Scientist: How does an antibody grip a surface crowded with carboxylates, with a few arginines and hydrophobic side chains among them? That is the problem posed by this helix-and-loop site on a phosphopantetheine-binding protein from Streptomyces.

The target sequence: MERTRRIREMLEEQFLIEFDGELTGRSDLFKAGVIDSFGYVQLLSSIEQEFSIHLKDEDFLKNILTSLESIDAFVATKIAERDDR

The starting antibody Fv: VH: EVQLQESGPSLVKPSQTLSLTCSVTGDFVNRGRWSWIRKFPGNKLEYMGYIDHNGSTNYHPSLKSRISITRDTSKNQHYLQLSSVTTEDTATYYCANIEKGYWGEGTLVTVSA VL: DIVLTQSPATLSVTPGDSVSLSCRASQSVDEYFHWYQQKSHESPRLLIKYADERMSGIPSRFSGSGSGTDFTLSINSVETEDFGMYFCQQIGSSPYTFGGGTKLEIK

Predicted structure:
Amino acid sequence: MERTRRIREMLEEQFLIEFDGELTGRSDLFKAGVIDSFGYVQLLSSIEQEFSIHLKDEDFLKNILTSLESIDAFVATKIAERDDR
Amino acid sequence: EVQLQESGPSLVKPSQTLSLTCSVTGDFVNRGRWSWIRKFPGNKLEYMGYIDHNGSTNYHPSLKSRISITRDTSKNQHYLQLSSVTTEDTATYYCANIEKGYWGEGTLVTVSA
Amino acid sequence: DIVLTQSPATLSVTPGDSVSLSCRASQSVDEYFHWYQQKSHESPRLLIKYADERMSGIPSRFSGSGSGTDFTLSINSVETEDFGMYFCQQIGSSPYTFGGGTKLEIK
Repeated sequence: MERTRRIREMLEEQFLIEFDGELTGRSDLFKAGVIDSFGYVQLLSSIEQEFSIHLKDEDFLKNILTSLESIDAFVATKIAERDDR
Repeated sequence: EVQLQESGPSLVKPSQTLSLTCSVTGDFVNRGRWSWIRKFPGNKLEYMGYIDHNGSTNYHPSLKSRISITRDTSKNQHYLQLSSVTTEDTATYYCANIEKGYWGEGTLVTVSA
Repeated sequence: DIVLTQSPATLSVTPGDSVSLSCRASQSVDEYFHWYQQKSHESPRLLIKYADERMSGIPSRFSGSGSGTDFTLSINSVETEDFGMYFCQQIGSSPYTFGGGTKLEIK
């Protein structure tokens, strides 16, 4: 809940959007024209700093995280990996 | 701090166009969605529509033939035009950014002969 | 259009009472739902966004819950400054709509 809210706020501020029933947490933000490749890299860097996690170079080169829900799930996995160390 | 202020006439005659201005300080009208809402006598609220950061608009279907929401980023203002008004358009008109919780003070517009 | 039905229309309470305000949507809006307070001669004030996210500056005695069609605004230990109108809003389907309001008044 708190992680999801923080990620949503980052998306809203960086890409100047507001989520509603037509641009939802499941919406593909690339197809919606919200995110481009440059914005994606900037978002992942902001996520690294916000959640104190480390993302591999391959994570920055992938475009499979296209929605709030997929980004949130990915960040949850990275936090769990960090905490298991 | 962010402030929104509505301005325009308080009295409009039937069949004329109602024109209102929302002046924004502390944020930018080309960021997010900027909306108009009106409150009728009897406390009924109606969401009229918005203009988003791309300049795209979304209007209430019942108003679509009569409404125009525009903006001027150099003045940091957005505007409402509602054509062919009747006495049933008498309401307090608010400009807002819903998600951020910014609302103007509202302006009462009376449509009367 | 999605109809939002607020109940009760009026709540008469003594300061210190705890209350719940209901808003029911005619179809699911998921979490795309907000609560507002409007006092006499004031603009609406956003209290809760996305069903349960309290806005900065809103006292912790306010909370929201629900998803889909049934939403609740709870006020624990009502204070004198809380009296006024409360509106719900859905942004799950265009056109966005508001409920008819619940008046919270002193008994």

Colleague: Burying charged groups costs them their water, so an interface has to offer something in return. The structures here are computed, as is every verdict on whether binding improves, weakens or holds, and nothing is measured. H: and L: mark the antibody's heavy and light chains, target residues have no prefix, and numbering runs sequentially along each chain. Each candidate is built on and compared with the reference, the best design so far.

Scientist: What does L:Tyr32Gln do?

Colleague: It scores far below the reference. In CDR-L1, the tyrosine lies against the target loop at Phe19, Asp20, Gly21 and Thr24, and hydrogen-bonds to the Gly25 backbone. Glutamine can form hydrogen bonds but has no broad, flat face, which may be why no reliable binding mode emerges.

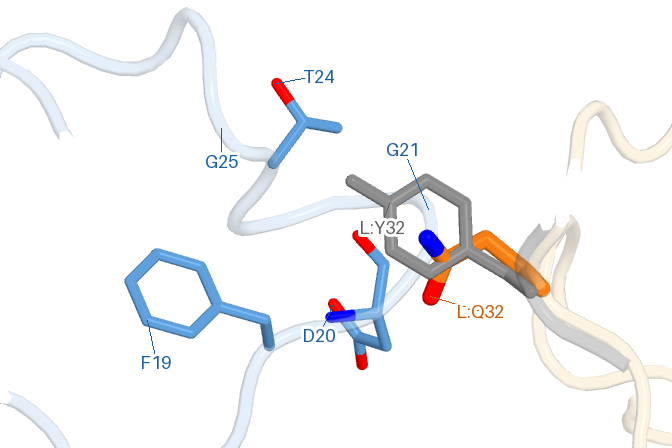
L:Tyr32Gln laid onto the reference pose near Phe19, Asp20, Gly21, Thr24 and Gly25, with the old side chain gray, the new one orange and target residues blue. These views use one predicted model apiece and draw its polar contacts as dashes; the text counts only contacts that most of the models share.

Scientist: And L:Gly92Tyr, in CDR-L3?

Colleague: That candidate ranks worse. The glycine only grazes Gly21, and with tyrosine the antibody's placement becomes uncertain. Perhaps there is little room for a ring, or the CDR needs glycine's backbone freedom.

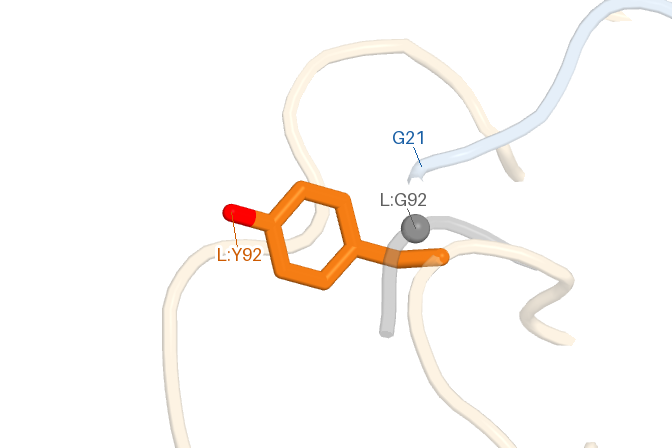
L:Gly92Tyr beside the target's Gly21.

Scientist: Suppose L:Tyr50Leu is combined with L:Gly92Pro.

Colleague: Predicted affinity falls sharply. L:Tyr50, in CDR-L2, rests against Arg8 and hydrogen-bonds to Glu12 and the Phe19 backbone. Leucine's side chain cannot make those bonds, while proline stiffens CDR-L3 next to Gly21. No dependable pose results, and either mutation could be responsible.

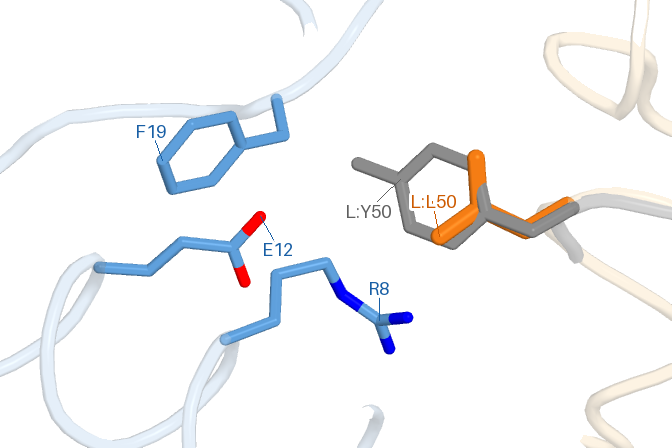
L:Tyr50Leu with Arg8, Glu12 and Phe19.

Scientist: How about H:His53Glu with L:Glu53Asp?

Colleague: The pair scores about level with the reference, which stays. H:His53, in CDR-H2, touches Leu16 and hydrogen-bonds to its backbone, while L:Glu53, in CDR-L2, leans on Arg5 and forms a salt bridge with Arg8. The candidate docks differently, with the new glutamate pairing with Arg82 and the shorter aspartate finding no lasting partner. The tie therefore says little about whether the original contacts are dispensable.

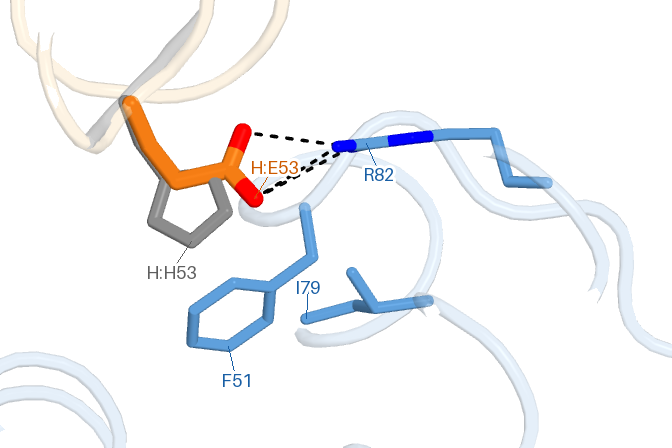
H:His53Glu near Phe51, Ile79 and Arg82, with the old binder laid onto the new pose.

Scientist: What comes of L:Ile91Ser?

Colleague: Predicted affinity is essentially unchanged, so isoleucine stays. This CDR-L3 residue loses its packing against Asp20 but keeps its backbone-to-backbone hydrogen bond with Gly21. Framework residue L:Lys49 also no longer sits near the like-charged Arg8. The packing may be worth little, or the relief from repulsion may offset its loss.

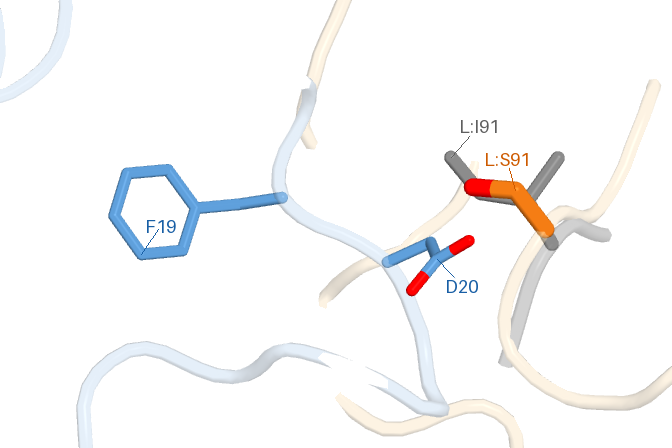
L:Ile91Ser beside Phe19 and Asp20.

Scientist: And H:Arg31Gln together with L:Ile91Met?

Colleague: They rank far worse. H:Arg31, in CDR-H1, lies against Leu16, and glutamine shortens it and removes a positive charge near an acidic surface. Methionine puts a longer, unbranched chain where isoleucine meets Asp20. The complex has no convincing arrangement, so I cannot separate the effects.

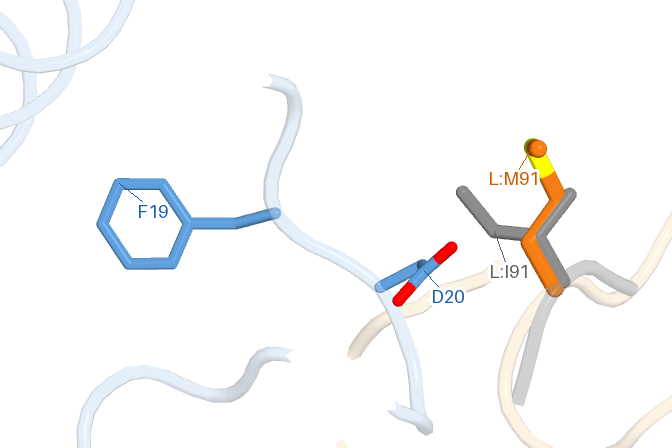
L:Ile91Met beside Phe19 and Asp20.

Scientist: Where does H:Arg33Val with L:Tyr32Gly land?

Colleague: Far below the reference. H:Arg33, also in CDR-H1, forms a salt bridge with Asp20, packs against Glu18 and hydrogen-bonds to it through its own backbone. Valine has neither the charge nor the reach, and glycine removes the entire ring from the target loop. Both losses could contribute to the lack of a reliable pose.

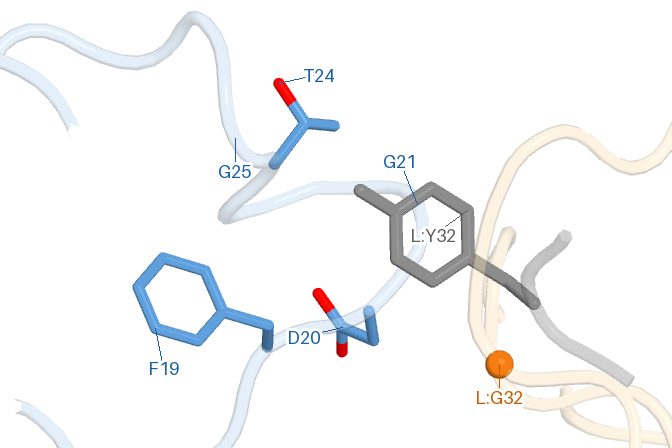
L:Tyr32Gly laid onto the reference pose near Phe19, Asp20, Gly21, Thr24 and Gly25.

Scientist: What about H:His53Tyr alone?

Colleague: It ranks about the same and is not carried forward. Tyrosine still packs against Leu16 but gives up histidine's hydrogen bond to that backbone. Either the bond contributes little or the larger ring compensates.

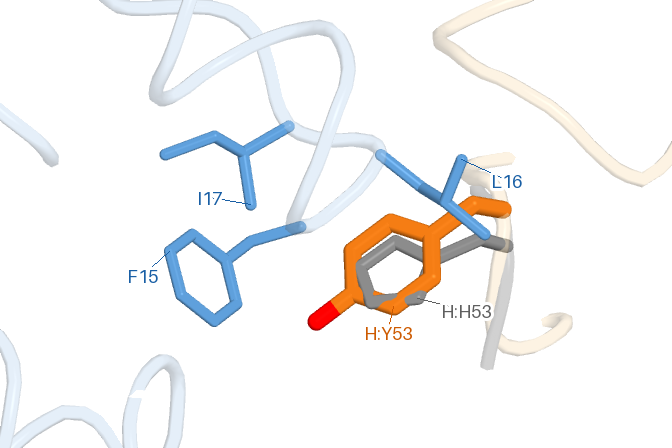
H:His53Tyr with Phe15, Leu16 and Ile17.

Scientist: Take L:Asp30Gly with L:Tyr50Leu.

Colleague: Predicted affinity falls. L:Asp30, in CDR-L1, only brushes Arg26, and glycine makes no steady contact. Leucine keeps the packing against Arg8 but loses the hydrogen bonds to Glu12 and Phe19. I suspect those bonds are the greater loss, though the mutations come together.

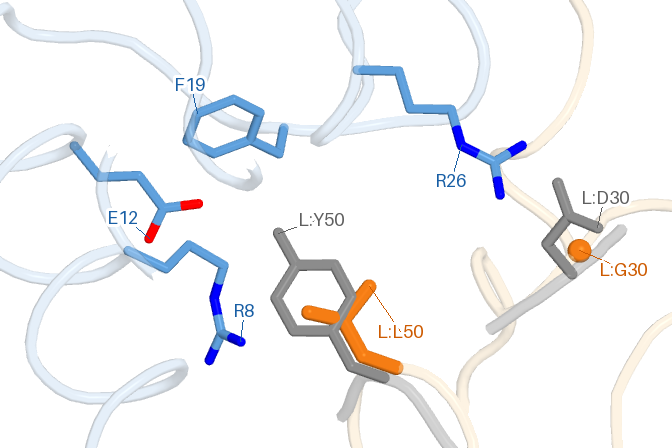
L:Tyr50Leu and L:Asp30Gly with Arg8, Glu12, Phe19 and Arg26.

Scientist: How does L:Tyr50Asn fare alongside L:Gly92His?

Colleague: That candidate scores well below the reference, a large drop, and its docking is unresolved. Asparagine is polar, but probably too short to cover Arg8 while reaching Glu12 and Phe19. Histidine again places a ring where glycine approaches Gly21, so both mutations are suspect.

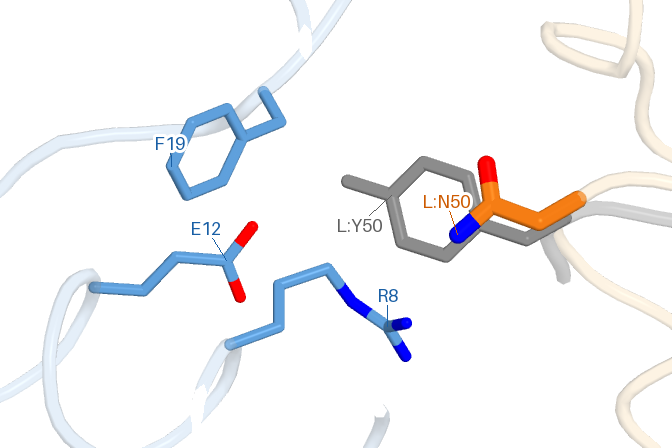
L:Tyr50Asn with Arg8, Glu12 and Phe19.

Scientist: What happens with H:Arg33Asp and L:Tyr32Leu?

Colleague: Predicted affinity drops steeply, with no trustworthy pose to inspect. Aspartate would bring negative charge toward Glu18 and Asp20, where arginine complements them. Leucine remains hydrophobic but lacks tyrosine's flat face and its hydrogen bond to Gly25.

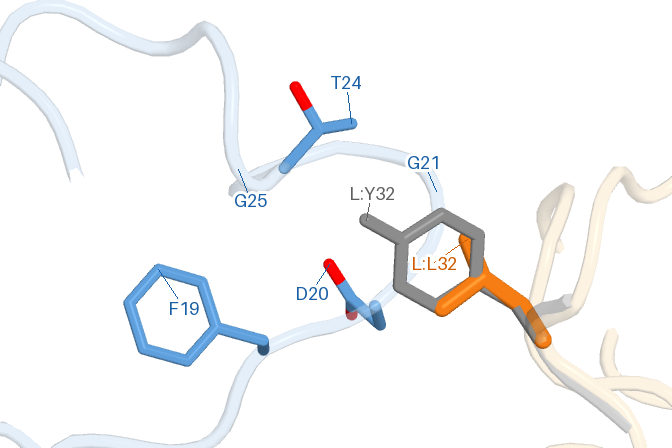
L:Tyr32Leu laid onto the reference pose near Phe19, Asp20, Gly21, Thr24 and Gly25.

Scientist: And H:Arg33Lys with that same L:Tyr32Leu?

Colleague: It too ranks far worse, and again its placement is uncertain. Lysine preserves the positive charge that pairs with Asp20, yet that does not rescue the candidate. Losing the tyrosine may be enough to explain this, so lysine's own merit remains open.

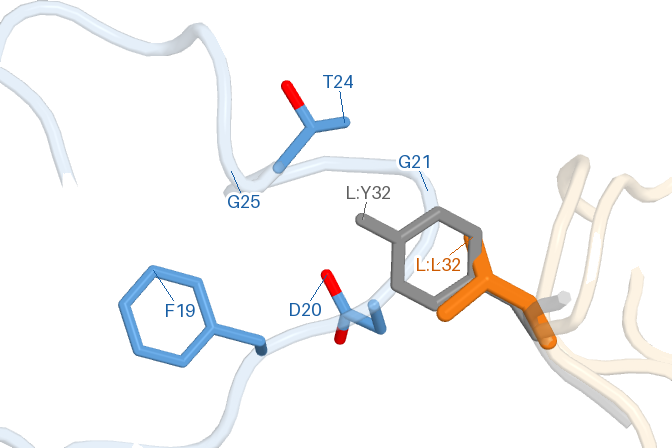
L:Tyr32Leu with Phe19, Asp20, Gly21, Thr24 and Gly25.

Scientist: What of H:Arg33Glu plus L:Tyr50Ile?

Colleague: The combination scores far below the reference and yields no credible binding mode. Glutamate would be expected to repel Glu18 and Asp20, and isoleucine has no hydroxyl to offer Glu12 or the Phe19 backbone. Their shares of the damage are unknown.

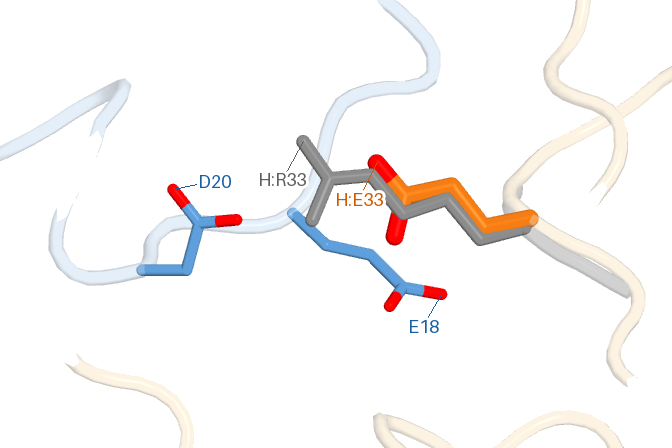
H:Arg33Glu laid onto the reference pose near Glu18 and Asp20.

Scientist: Consider L:Tyr32Ser by itself.

Colleague: Predicted affinity falls a long way, and the pose is undefined. Serine retains a hydroxyl, but holds it too close to the backbone to stand in for tyrosine's at Gly25, and it covers little of the loop. Together with the glutamine result, this suggests that polarity cannot substitute for the ring's size and shape.

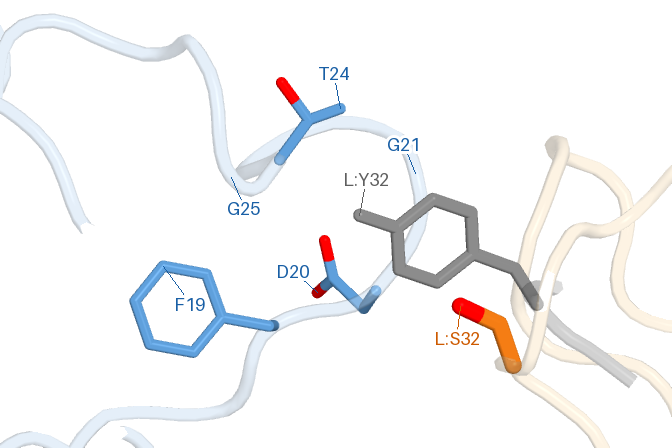
L:Tyr32Ser with Phe19, Asp20, Gly21, Thr24 and Gly25.

Scientist: What do L:Asp30Glu and L:Tyr96Arg do together?

Colleague: They score above the reference, and this candidate replaces it. Glutamate, one methylene longer, turns a glancing contact with Arg26 into a salt bridge. In CDR-L3, L:Tyr96 packs against Asp20 and hydrogen-bonds to it, whereas arginine forms salt bridges with both Glu18 and Asp20.

The heavy chain adjusts as well. H:Arg33 switches its salt bridge from Asp20 to Glu18 and loses its backbone hydrogen bond, and H:Arg31 leaves Leu16. Better charge pairing plausibly outweighs those losses, but neither mutation can be credited alone.

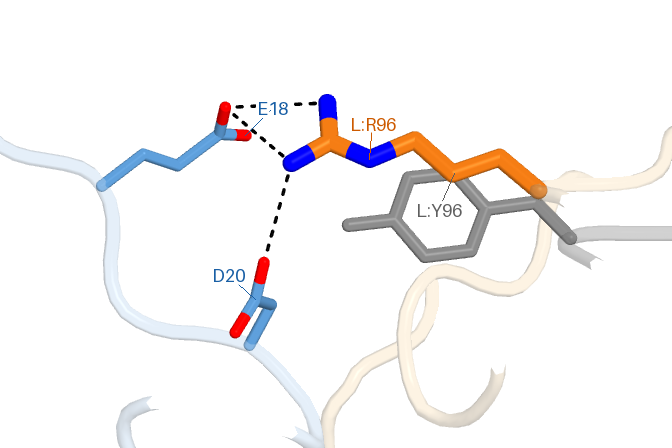
L:Tyr96Arg with Glu18 and Asp20.

Scientist: On that new reference, what does H:Glu99Arg do?

Colleague: Predicted affinity rises, and the mutation is carried forward. This CDR-H3 glutamate presses against Glu18, acid beside acid. Arginine packs against Glu12 and Glu18 and forms salt bridges with Glu12 and Glu13. Around it, H:Lys100 gains a salt bridge with Glu13, H:Arg33 regains Asp20, and H:Arg31 returns to Leu16. The likely explanation is that repulsion gives way to attraction, letting neighboring residues settle against the target.

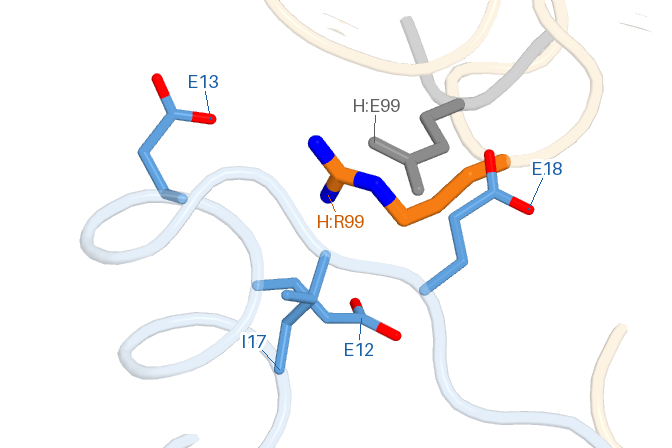
H:Glu99Arg with Glu12, Glu13, Ile17 and Glu18.

Scientist: How does H:Arg33Phe compare?

Colleague: It ranks far worse than the updated reference. Phenylalanine packs against Ile17 and Glu18, but the salt bridges with Glu18 and Asp20 disappear. Because this mutation comes alone, it shows that the position matters in the predictions. Hydrophobic contact apparently cannot make up for leaving those carboxylates without this partner.

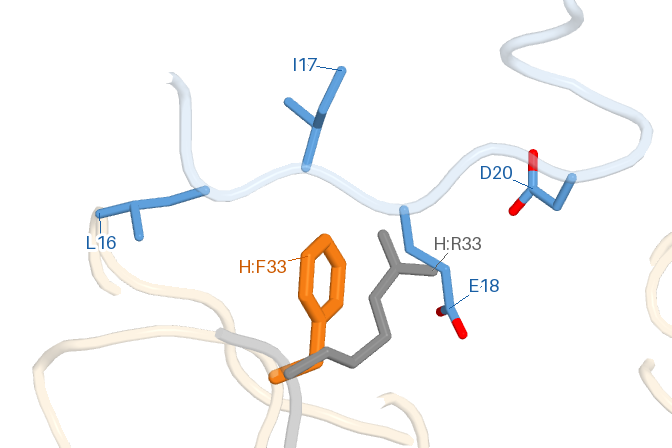
H:Arg33Phe with Leu16, Ile17, Glu18 and Asp20.

Scientist: And L:Tyr50Lys?

Colleague: That scores below the reference. Tyrosine here packs against Arg8 and Phe19 and hydrogen-bonds to Glu12 and the Phe19 backbone. Lysine keeps none of this and brings its positive charge close to Arg8. Even on an acidic target, a cation's value seems to depend on its immediate neighbors.

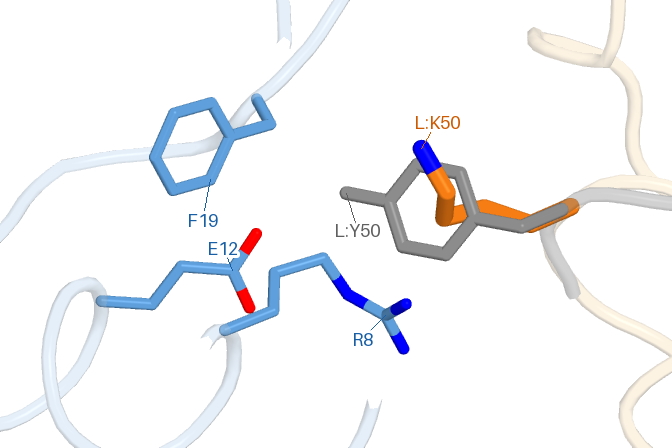
L:Tyr50Lys with Arg8, Glu12 and Phe19.

Scientist: Which design comes out best overall?

Colleague: The one carrying L:Asp30Glu, L:Tyr96Arg and H:Glu99Arg. It ranks far better than the starting antibody, although its modelled interface is only moderately confident and real binding is unknown.

Its sequence: VH: EVQLQESGPSLVKPSQTLSLTCSVTGDFVNRGRWSWIRKFPGNKLEYMGYIDHNGSTNYHPSLKSRISITRDTSKNQHYLQLSSVTTEDTATYYCANIRKGYWGEGTLVTVSA VL: DIVLTQSPATLSVTPGDSVSLSCRASQSVEEYFHWYQQKSHESPRLLIKYADERMSGIPSRFSGSGSGTDFTLSINSVETEDFGMYFCQQIGSSPRTFGGGTKLEIK

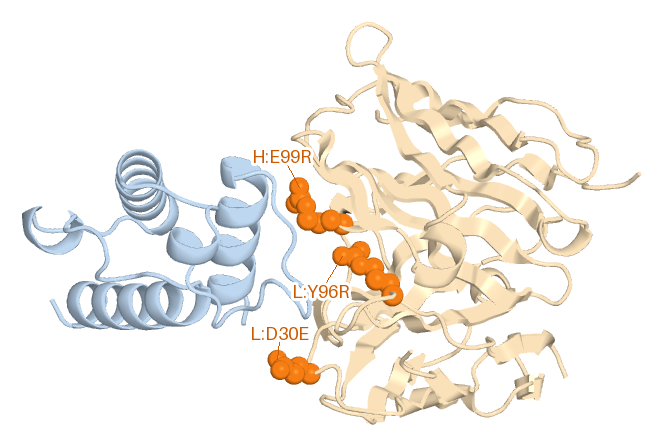
The whole final complex, with the target pale blue, the binder pale orange and side chains that differ from the start as orange spheres.

Scientist: So what does this target want from a binder?

Colleague: The predictions favor long, positively charged side chains facing the acidic patch: H:Arg33 and L:Arg96 at Glu18 and Asp20, and H:Arg99 at Glu12 and Glu13, supported by H:Arg31 and H:Lys100 at Glu13. The target's arginines suit glutamates, with L:Glu30 reaching Arg26 and L:Glu53 reaching Arg8, though neither is tested alone.

They also favor tyrosines that both pack and hydrogen-bond, L:Tyr32 along the loop from Phe19 to Gly25 and L:Tyr50 among Arg8, Glu12 and Phe19. There is some latitude at H:His53, where tyrosine also covers Leu16, and at L:Ile91, where serine preserves the backbone bond to Gly21.

What they disfavor is replacing L:Tyr32 or L:Tyr50 with a nonaromatic residue, adding bulk at L:Gly92, removing the charge of H:Arg33, or setting like charges together, whether an acid beside Glu18 or a lysine in place of the tyrosine beside Arg8.